Residue changes in a 94-residue minibinder against UPF0235 protein KAJ83_04895

The target is UPF0235 protein KAJ83_04895 from Rhodospirillales, and the binder is a small helical protein. Every structure and every outcome below is a computer prediction; nothing here was measured in an assay.

Target sequence: MAGTPADPFRRETGALLIALKVTPKASAERVGGLVDAADETGTVGRRLVLHVTAPPSDGAANKAVVKLLAKALSLPKTSLAIVSGATGRNKVVRIATDDPADLEAGIRARLEQGG
Starting binder sequence: SLAIFNTNWEAYKFILADVEKKGGSPEEAAQKLADQIFDDPDVTESEVRGVFSQFTRAAKSGKVSPEQLEFIELMLPIRKKAIAKARARALAAQ

Computed backbone of the complex, before any changes:
């Protein structure tokens, strides 16, 4: 068993960052669960899996990720942005929020219900 | 709070790094960010105005870096076109 994977959530003042693993060209859009995944350096961390129907093109997958998360979390799309991995499957989304701890807790609770 | 401005600033920095590796300019990076935010049929005029309101508030705050001011200066000229596009989409949907 590998060591403890890094938490996919990182709180900052005014923001929640989420490490993502994005599966493009899926048959349906879906928020998946947490998985362990290695990055390009071999470092294992936990990522939130998202399935999007968009092709793996530069901007289309990123727009689909933002749309899916905004809908799932009932947030305006203008409060979310991709801030890392714009062309890769390993991405980081930054969510503008005045209460990142509450947002994180709500996401974790949703994932437990869906598990 | 300037949470939306700060989030767009962070997104701009990542886009700029990629654009500059490919020989592009800060103007190109700002346009790519604007396309990601505003070239979207679900984004309303009110949301466009809200994003630019935070850019204006950031500029007036006295708390932004010179690089952030350059970012704001690149984005503000896009506002008029972004509002026009959102209005046109709303009219077409009536």
């Amino acid at each position: 068993m590998a060591g403890t994977p890094a938490d996919p959530f990182r709180r900052e003042t005014g923001a929640l960052l989420i490490a993502l693993k994005v599966t493009p060209k899926a048959s349906a859009e879906r928020v998946g669960g947490l998985v362990d995944a290695a990055d390009e350096t071999g470092t294992v961390g936990r990522r939130l899996v998202l399935h999007v129907t968009a092709p793996p093109s530069d901007g289309a997958a990123n727009k689909a990720v933002v749309k899916l998360l905004a809908k799932a979390l009932s947030l305006p799309k203008t409060s979310l942005a991709i801030v890392s991995g714009a062309t890769g499957r390993n991405k980081v989304v930054r969510i503008a929020t005045d209460d990142p701890a509450d947002l994180e807790a709500g996401i974790r609770a949703r994932l437990e219900q869906g598990g | 709070s300037l949470a939306i401005f700060n989030t767009n600033w962070e997104a701009y920095k990542f886009i700029l790094a990629d654009v500059e590796k490919k020989g592009g300019s800060p103007e190109e990076a700002a346009q790519k960010l604007a396309d990601q935010i505003f070239d979207d049929p679900d984004v309303t005029e009110s949301e466009v105005r809200g994003v630019f309101s935070q850019f204006t508030r950031a500029a007036k705050s006295g708390k932004v870096s010179p690089e952030q001011l350059e970012f704001i200066e690149l984005m503000l000229p896009i506002r008029k076109k972004a509002i026009a596009k959102a209005r046109a989409r709303a009219l077409a949907a009536q």

In the starting model, the binder's first helix lay against the target's strands. Its Ala3 packed on the target's Gly14 and Ala96, Thr7 hydrogen-bonded to and packed on Arg94, Glu10 packed on Arg94, and Phe14 packed on Val83 and Ser84. Ser1, just before the helix, hydrogen-bonded to the target's Asp98. A second patch faced the target's lysines: in a binder loop, Asp39 made a backbone hydrogen bond to Lys63, while Asp40 and Asp42 formed salt bridges with Lys77. The binder's Val43 and Val51 packed on Thr78. Each variant was built on the template, meaning the best design so far, and replaced it only if predicted to be better.

The first variant carried A3L and T7S, both on helix 1. Ala3 had packed on the target's Gly14 and Ala96, and Thr7 had bonded to and packed on Arg94. Following A3L and T7S, this binder was predicted to bind the target much more weakly. The model could not place either new side chain reliably. Leucine is much larger than alanine, so crowding at position 3 may have contributed.

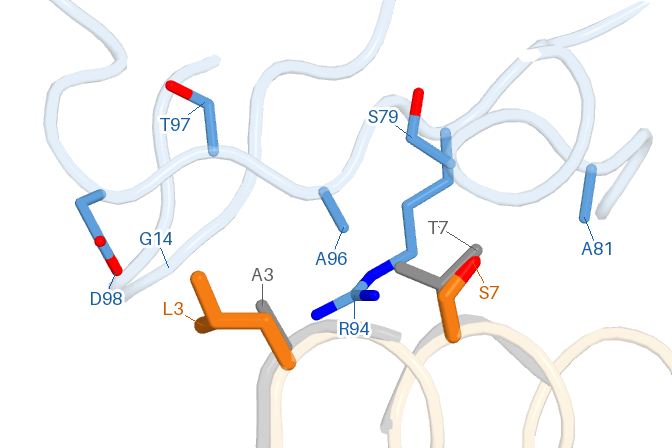
The binder's A3L and T7S near the target's Gly14, Arg94, Ala96 and Asp98, with old side chains gray, new ones orange and target residues blue. The close-ups each come from a single predicted structure, whose polar contacts are dashed; the text goes by what most predictions agree on, which may be fewer bonds.

The next variant combined D35H, on helix 2, with V43H, in the loop after it. Asp35 had made only slight contact with the target's Lys63, whereas Val43 had packed on Thr78. From what the model says, D35H and V43H together likely diminish binding by a wide margin. Neither histidine settled into a dependable position. Swapping greasy valine for a polar ring probably suited the Thr78 contact poorly.

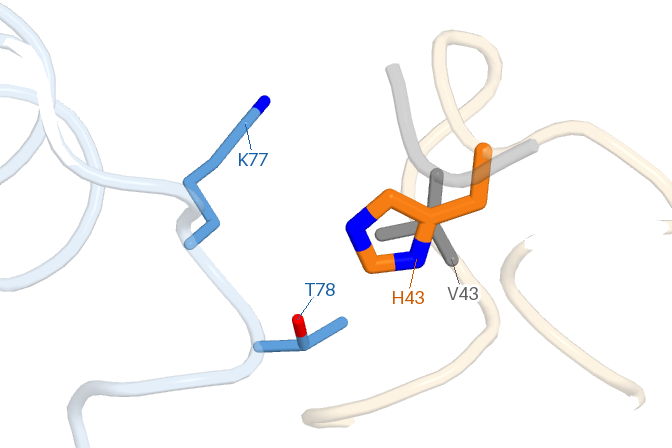
The binder's V43H beside the target's Lys77 and Thr78.

F14Y and Q36I came next. Phe14 sat mid-helix against the target's Val83 and Ser84; Gln36, on helix 2, just grazed Lys63. With F14Y and Q36I engineered in, the target was expected to find the binder a much looser partner. Tyr14 kept the old packing, added Gly85 and Ala86, and hydrogen-bonded to the backbone of both. Ile36 held no steady contact, and Asp39 lost its backbone bond to Lys63. The gains at position 14 do not explain the poor result, which may owe more to the other changes.

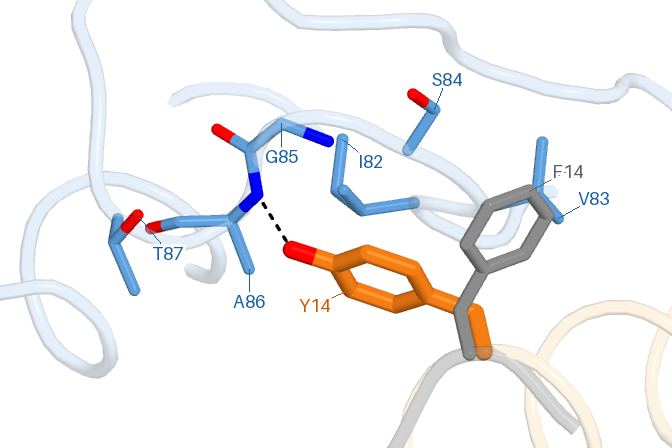
The binder's F14Y near the target's Val83, Ser84, Gly85 and Ala86.

Another helix 1 pair was A3G with E10D. In the template, Ala3 packed on the target's Gly14 and Ala96, and Glu10 on Arg94. Following A3G and E10D, this binder was predicted to bind the target much more weakly. Neither new residue was placed with confidence. Glycine has no side chain to fill the alanine's place, and aspartate, though still acidic, is shorter than glutamate; either loss could matter.

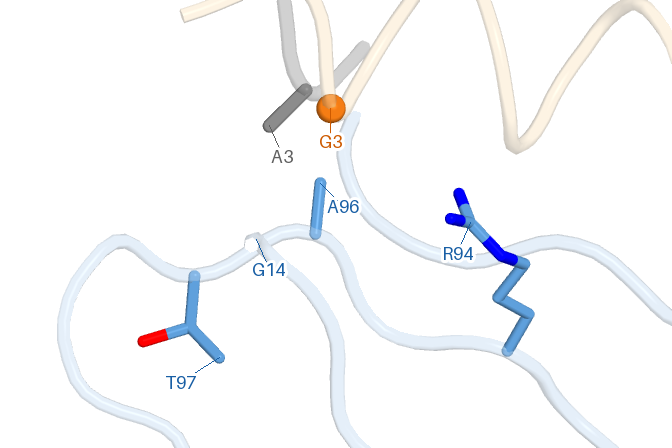
The binder's A3G near the target's Gly14, Arg94, Ala96 and Thr97.

D39E and D40A then altered the acidic loop. Asp39 had made its backbone bond to the target's Lys63, and Asp40 its salt bridge with Lys77. From what the model says, D39E and D40A together likely diminish binding, plainly but less drastically than the earlier pairs. Glu39 made only marginal contact with Lys63, and Ala40 still packed on Lys77 but could not pair with its charge. That lost attraction is a likely contributor.

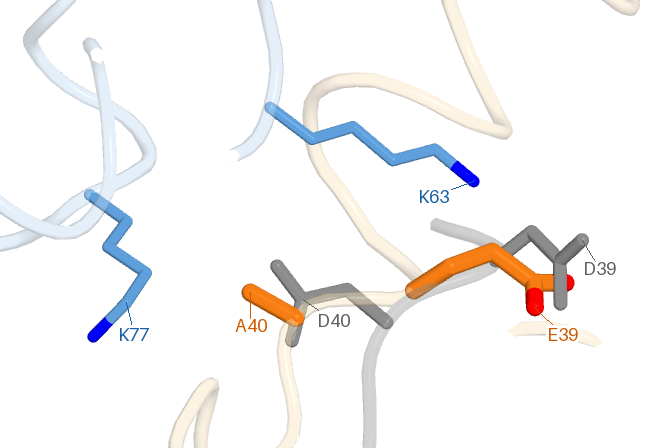
The binder's D39E and D40A facing the target's Lys63 and Lys77.

T7I and D39G were paired next. Thr7 bonded to and packed on the target's Arg94; Asp39 bonded through its backbone to Lys63. With T7I and D39G engineered in, the target was expected to find the binder a much looser partner. The model gave no trustworthy placement for either residue. Isoleucine cannot replace threonine's hydrogen bond, although serine, which keeps a hydroxyl, had also fared badly at this position alongside A3L.

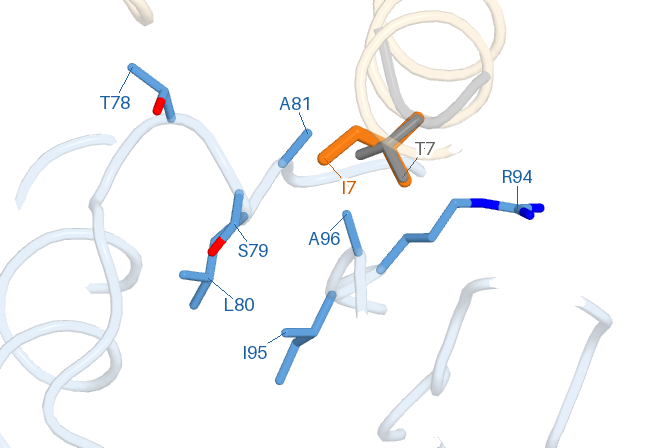
The binder's T7I near the target's Ser79, Ala81, Arg94 and Ala96.

E10D returned, this time with D42I. Glu10 packed on the target's Arg94, while Asp42, in the loop, packed on Lys77 and formed a salt bridge with it. Following E10D and D42I, this binder was predicted to bind the target much more weakly. Again, neither new side chain had a dependable position. Isoleucine carries no charge to pair with Lys77, which probably hurt, but the shares of the two mutations cannot be separated.

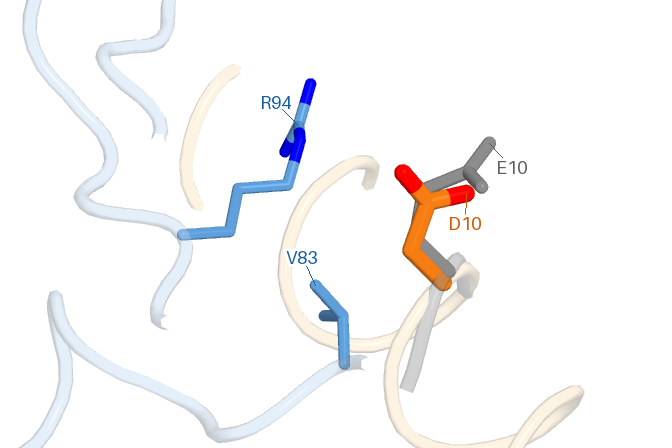
The binder's E10D near the target's Val83 and Arg94.

The following variant carried F14D and F52R. Phe14 packed on the target's Val83 and Ser84; Phe52, on helix 3, had no steady target contact. From what the model says, F14D and F52R together likely enhance binding. Asp14 kept the packing and its side chain hydrogen-bonded to the backbone of Gly85 and Ala86, while Arg52 still did not touch the target. Gln36 newly packed on Asn62 and Val66, although Ser1 lost its bond to Asp98. A small acidic group may suit the exposed backbone there, but F52R could also have helped. Both mutations entered the template.

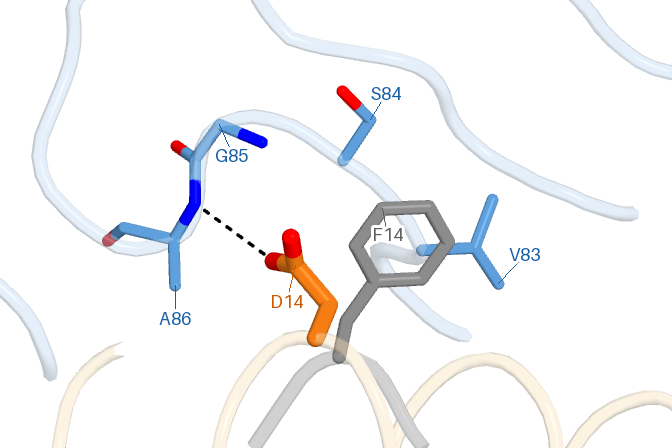
The binder's F14D near the target's Val83, Ser84, Gly85 and Ala86.

On this new template came Q36M and K85A. Gln36 now packed on the target's Asn62, Val66 and Ile82 and hydrogen-bonded to the backbone of Ile82; Lys85, on helix 4, had no steady contact. With Q36M and K85A engineered in, the target was expected to find the binder an essentially unchanged partner. Met36 kept the packing and added Ala81, but lost the hydrogen bond. Extra greasy contact may have offset that loss.

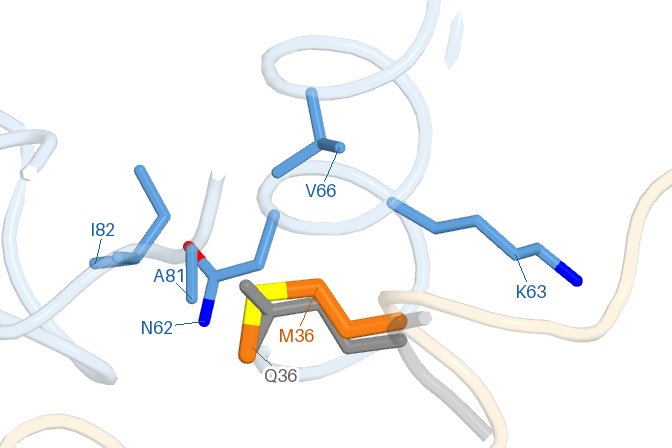
The binder's Q36M near the target's Asn62, Val66, Ala81 and Ile82.

K22Q and D39S each removed a charge. Lys22, on helix 1, lightly touched the target's Asp58 and Thr87, and Asp39 now formed a salt bridge with Lys63. Following K22Q and D39S, this binder was predicted to bind the target more weakly. Gln22 had no steady contact, and Ser39 offered Lys63 a hydrogen bond instead of an opposite charge. Weaker charge pairing is the likely reason, even though Ser1 regained its bond to Asp98.

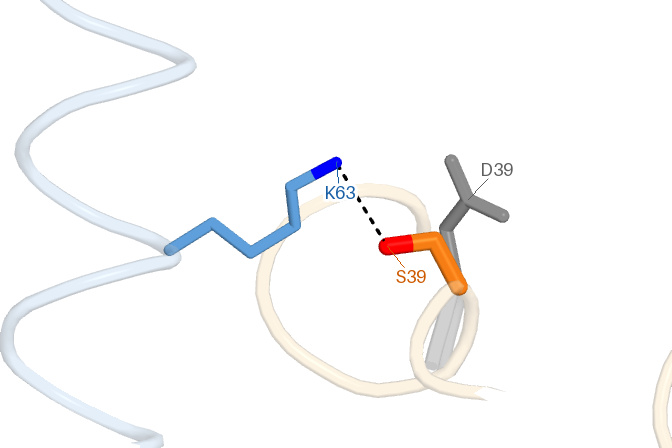
The binder's D39S beside the target's Lys63.

E10V and A11L placed two greasy residues side by side on helix 1. Glu10 packed on the target's Val83 and Arg94; Ala11 lightly touched Ala81, Ile82 and Val83. From what the model says, E10V and A11L together likely diminish binding by a wide margin. Neither residue could be placed reliably. Valine gives up the negative charge near Arg94, and leucine is bulkier than alanine, so either change may have disturbed the fit.

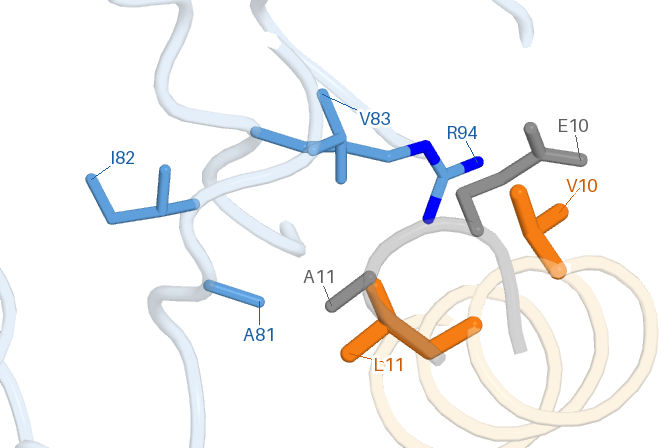
The binder's E10V and A11L near the target's Ala81, Ile82, Val83 and Arg94.

D14E was tried with A34G. Asp14 packed on the target's Val83 and Ser84 and bonded to the backbone of Gly85 and Ala86; Ala34, on helix 2, had no steady contact. With D14E and A34G engineered in, the target was expected to find the binder a tighter partner. Glu14 kept all of those contacts and also packed on Ala86, perhaps thanks to its longer side chain. Gly34 still made no steady contact, and its share of the gain is unknown. Both mutations joined the template.

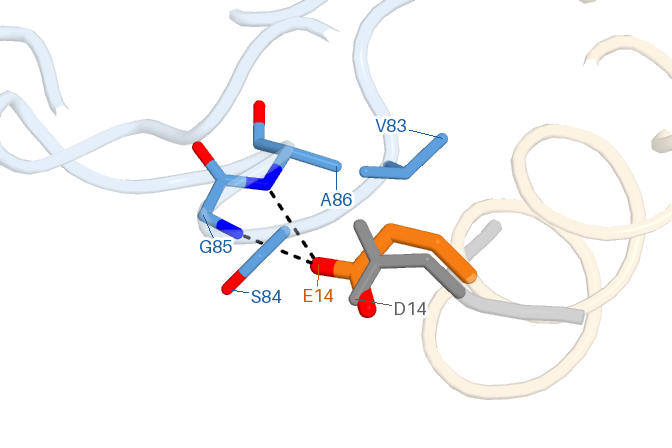
The binder's D14E near the target's Val83, Ser84, Gly85 and Ala86.

E14D and I15L followed. Glu14 packed on the target's Val83, Ser84 and Ala86 and bonded to the backbone of Gly85 and Ala86, while neighboring Ile15 had no steady contact. Following E14D and I15L, this binder was predicted to bind the target about as strongly as before. Asp14 kept its packing on Val83 and Ser84 but bonded only to the backbone of Ala86, which Leu15 grazed. Since both acids keep the negative charge, they may be nearly interchangeable here.

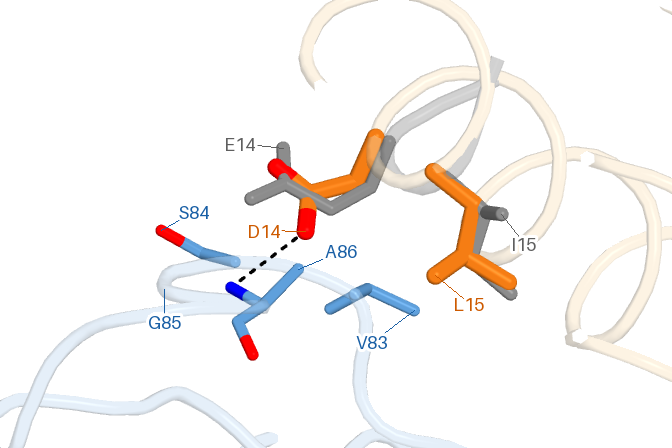
The binder's E14D and I15L near the target's Val83, Ser84, Gly85 and Ala86.

I4F came with E47D. Ile4, on helix 1, packed on the target's Ala96, and Glu47, on helix 3, lightly touched Pro76 and Thr78. From what the model says, I4F and E47D together likely diminish binding by a wide margin. Phe4 packed on Thr78 and Ser79 instead, and Asp47 lost steady contact. Ala3 no longer packed on Ala96, and Gln36 lost both Val66 and its bond to Ile82. The bulkier aromatic ring may have upset the fit.

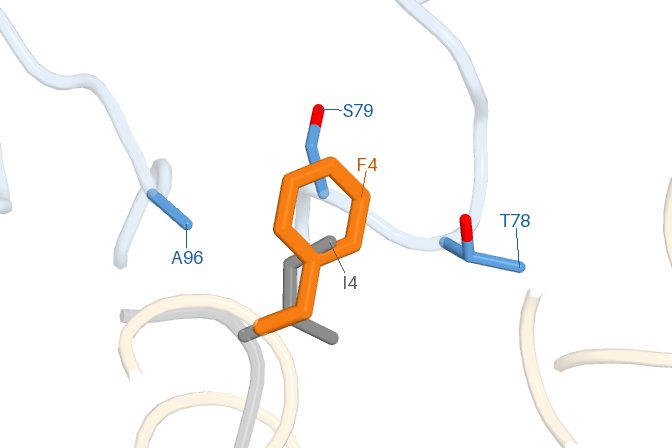
The binder's I4F near the target's Thr78, Ser79 and Ala96.

S1H and A11S were combined next. Ser1 hydrogen-bonded to the target's Asp98; Ala11 lightly touched Ala81, Ile82 and Val83. With S1H and A11S engineered in, the target was expected to find the binder a looser partner. His1 had no steady contact, while Ser11 gained a hydrogen bond to the backbone of Ile82. The contacts do not settle the matter: the Asp98 bond was lost, yet F14D and F52R had improved the prediction without it.

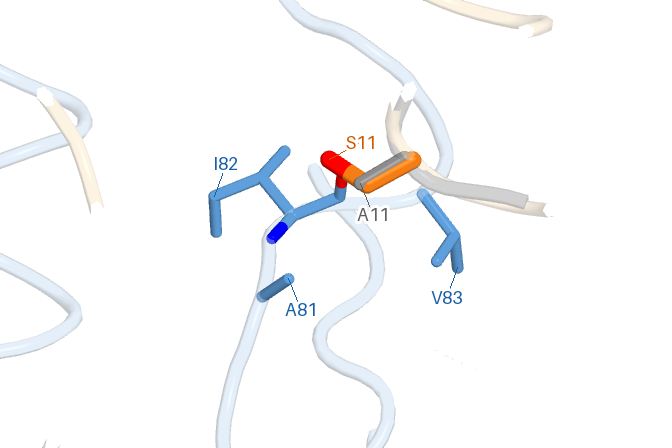
The binder's A11S near the target's Ala81, Ile82 and Val83.

E14Q was paired with E47T. Glu14 packed on the target's Val83, Ser84 and Ala86 and bonded to the backbone of Gly85 and Ala86; Glu47 lightly touched Pro76 and Thr78. Following E14Q and E47T, this binder was predicted to bind the target much more weakly. Gln14 packed only on Val83 and Ser84, without the backbone bonds, though Thr47 packed on Thr78. Asp39 also lost its backbone bond to Lys63. Losing the negative charge at position 14 may have mattered, but E47T clouds the comparison.

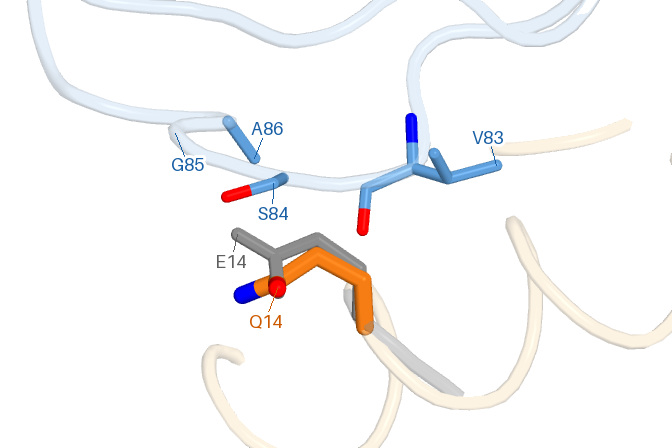
The binder's E14Q near the target's Val83, Ser84, Gly85 and Ala86.

The best design overall was therefore the template carrying F14E, F52R and A34G relative to the start, and it was predicted to bind far better than the starting design.

Final binder sequence: SLAIFNTNWEAYKEILADVEKKGGSPEEAAQKLGDQIFDDPDVTESEVRGVRSQFTRAAKSGKVSPEQLEFIELMLPIRKKAIAKARARALAAQ

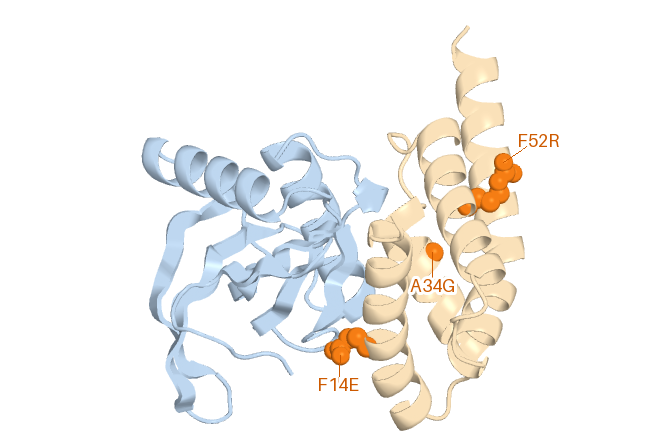
The whole final complex, with the target pale blue, the binder pale orange and the side chains that differ from the start shown as orange spheres.

For this target, the predictions favor an acidic residue at binder position 14, where aspartate and glutamate both reach the backbone of the target's Gly85 and Ala86. Phenylalanine belonged to a weaker design, and tyrosine and glutamine fared badly in their pairs. Along the rest of helix 1, they favor keeping small Ala3 by Gly14 and Ala96, Ile4 by Ala96, Thr7 by Arg94 and Glu10 by Val83 and Arg94. Every pair that altered one of these lost heavily, though no mutation was tested alone. Ala11 is also best left small and nonpolar, with the same caution.

Facing the target's Lys63, Lys67 and Lys77, the predictions favor aspartates at positions 39 and 40; all replacements there came in weaker variants. Lys22 can pair with the target's Asp58, whereas the binder's Asp18 sits near that same negative charge and may be a remaining weak point. Position 36 appears to tolerate glutamine or methionine, both of which pack on Asn62, Val66 and Ile82. Val43 is better kept greasy than made histidine. The main things to avoid are removing acids that face the lysines, and changing the size of the small helix 1 residues that lie close to the target's strands.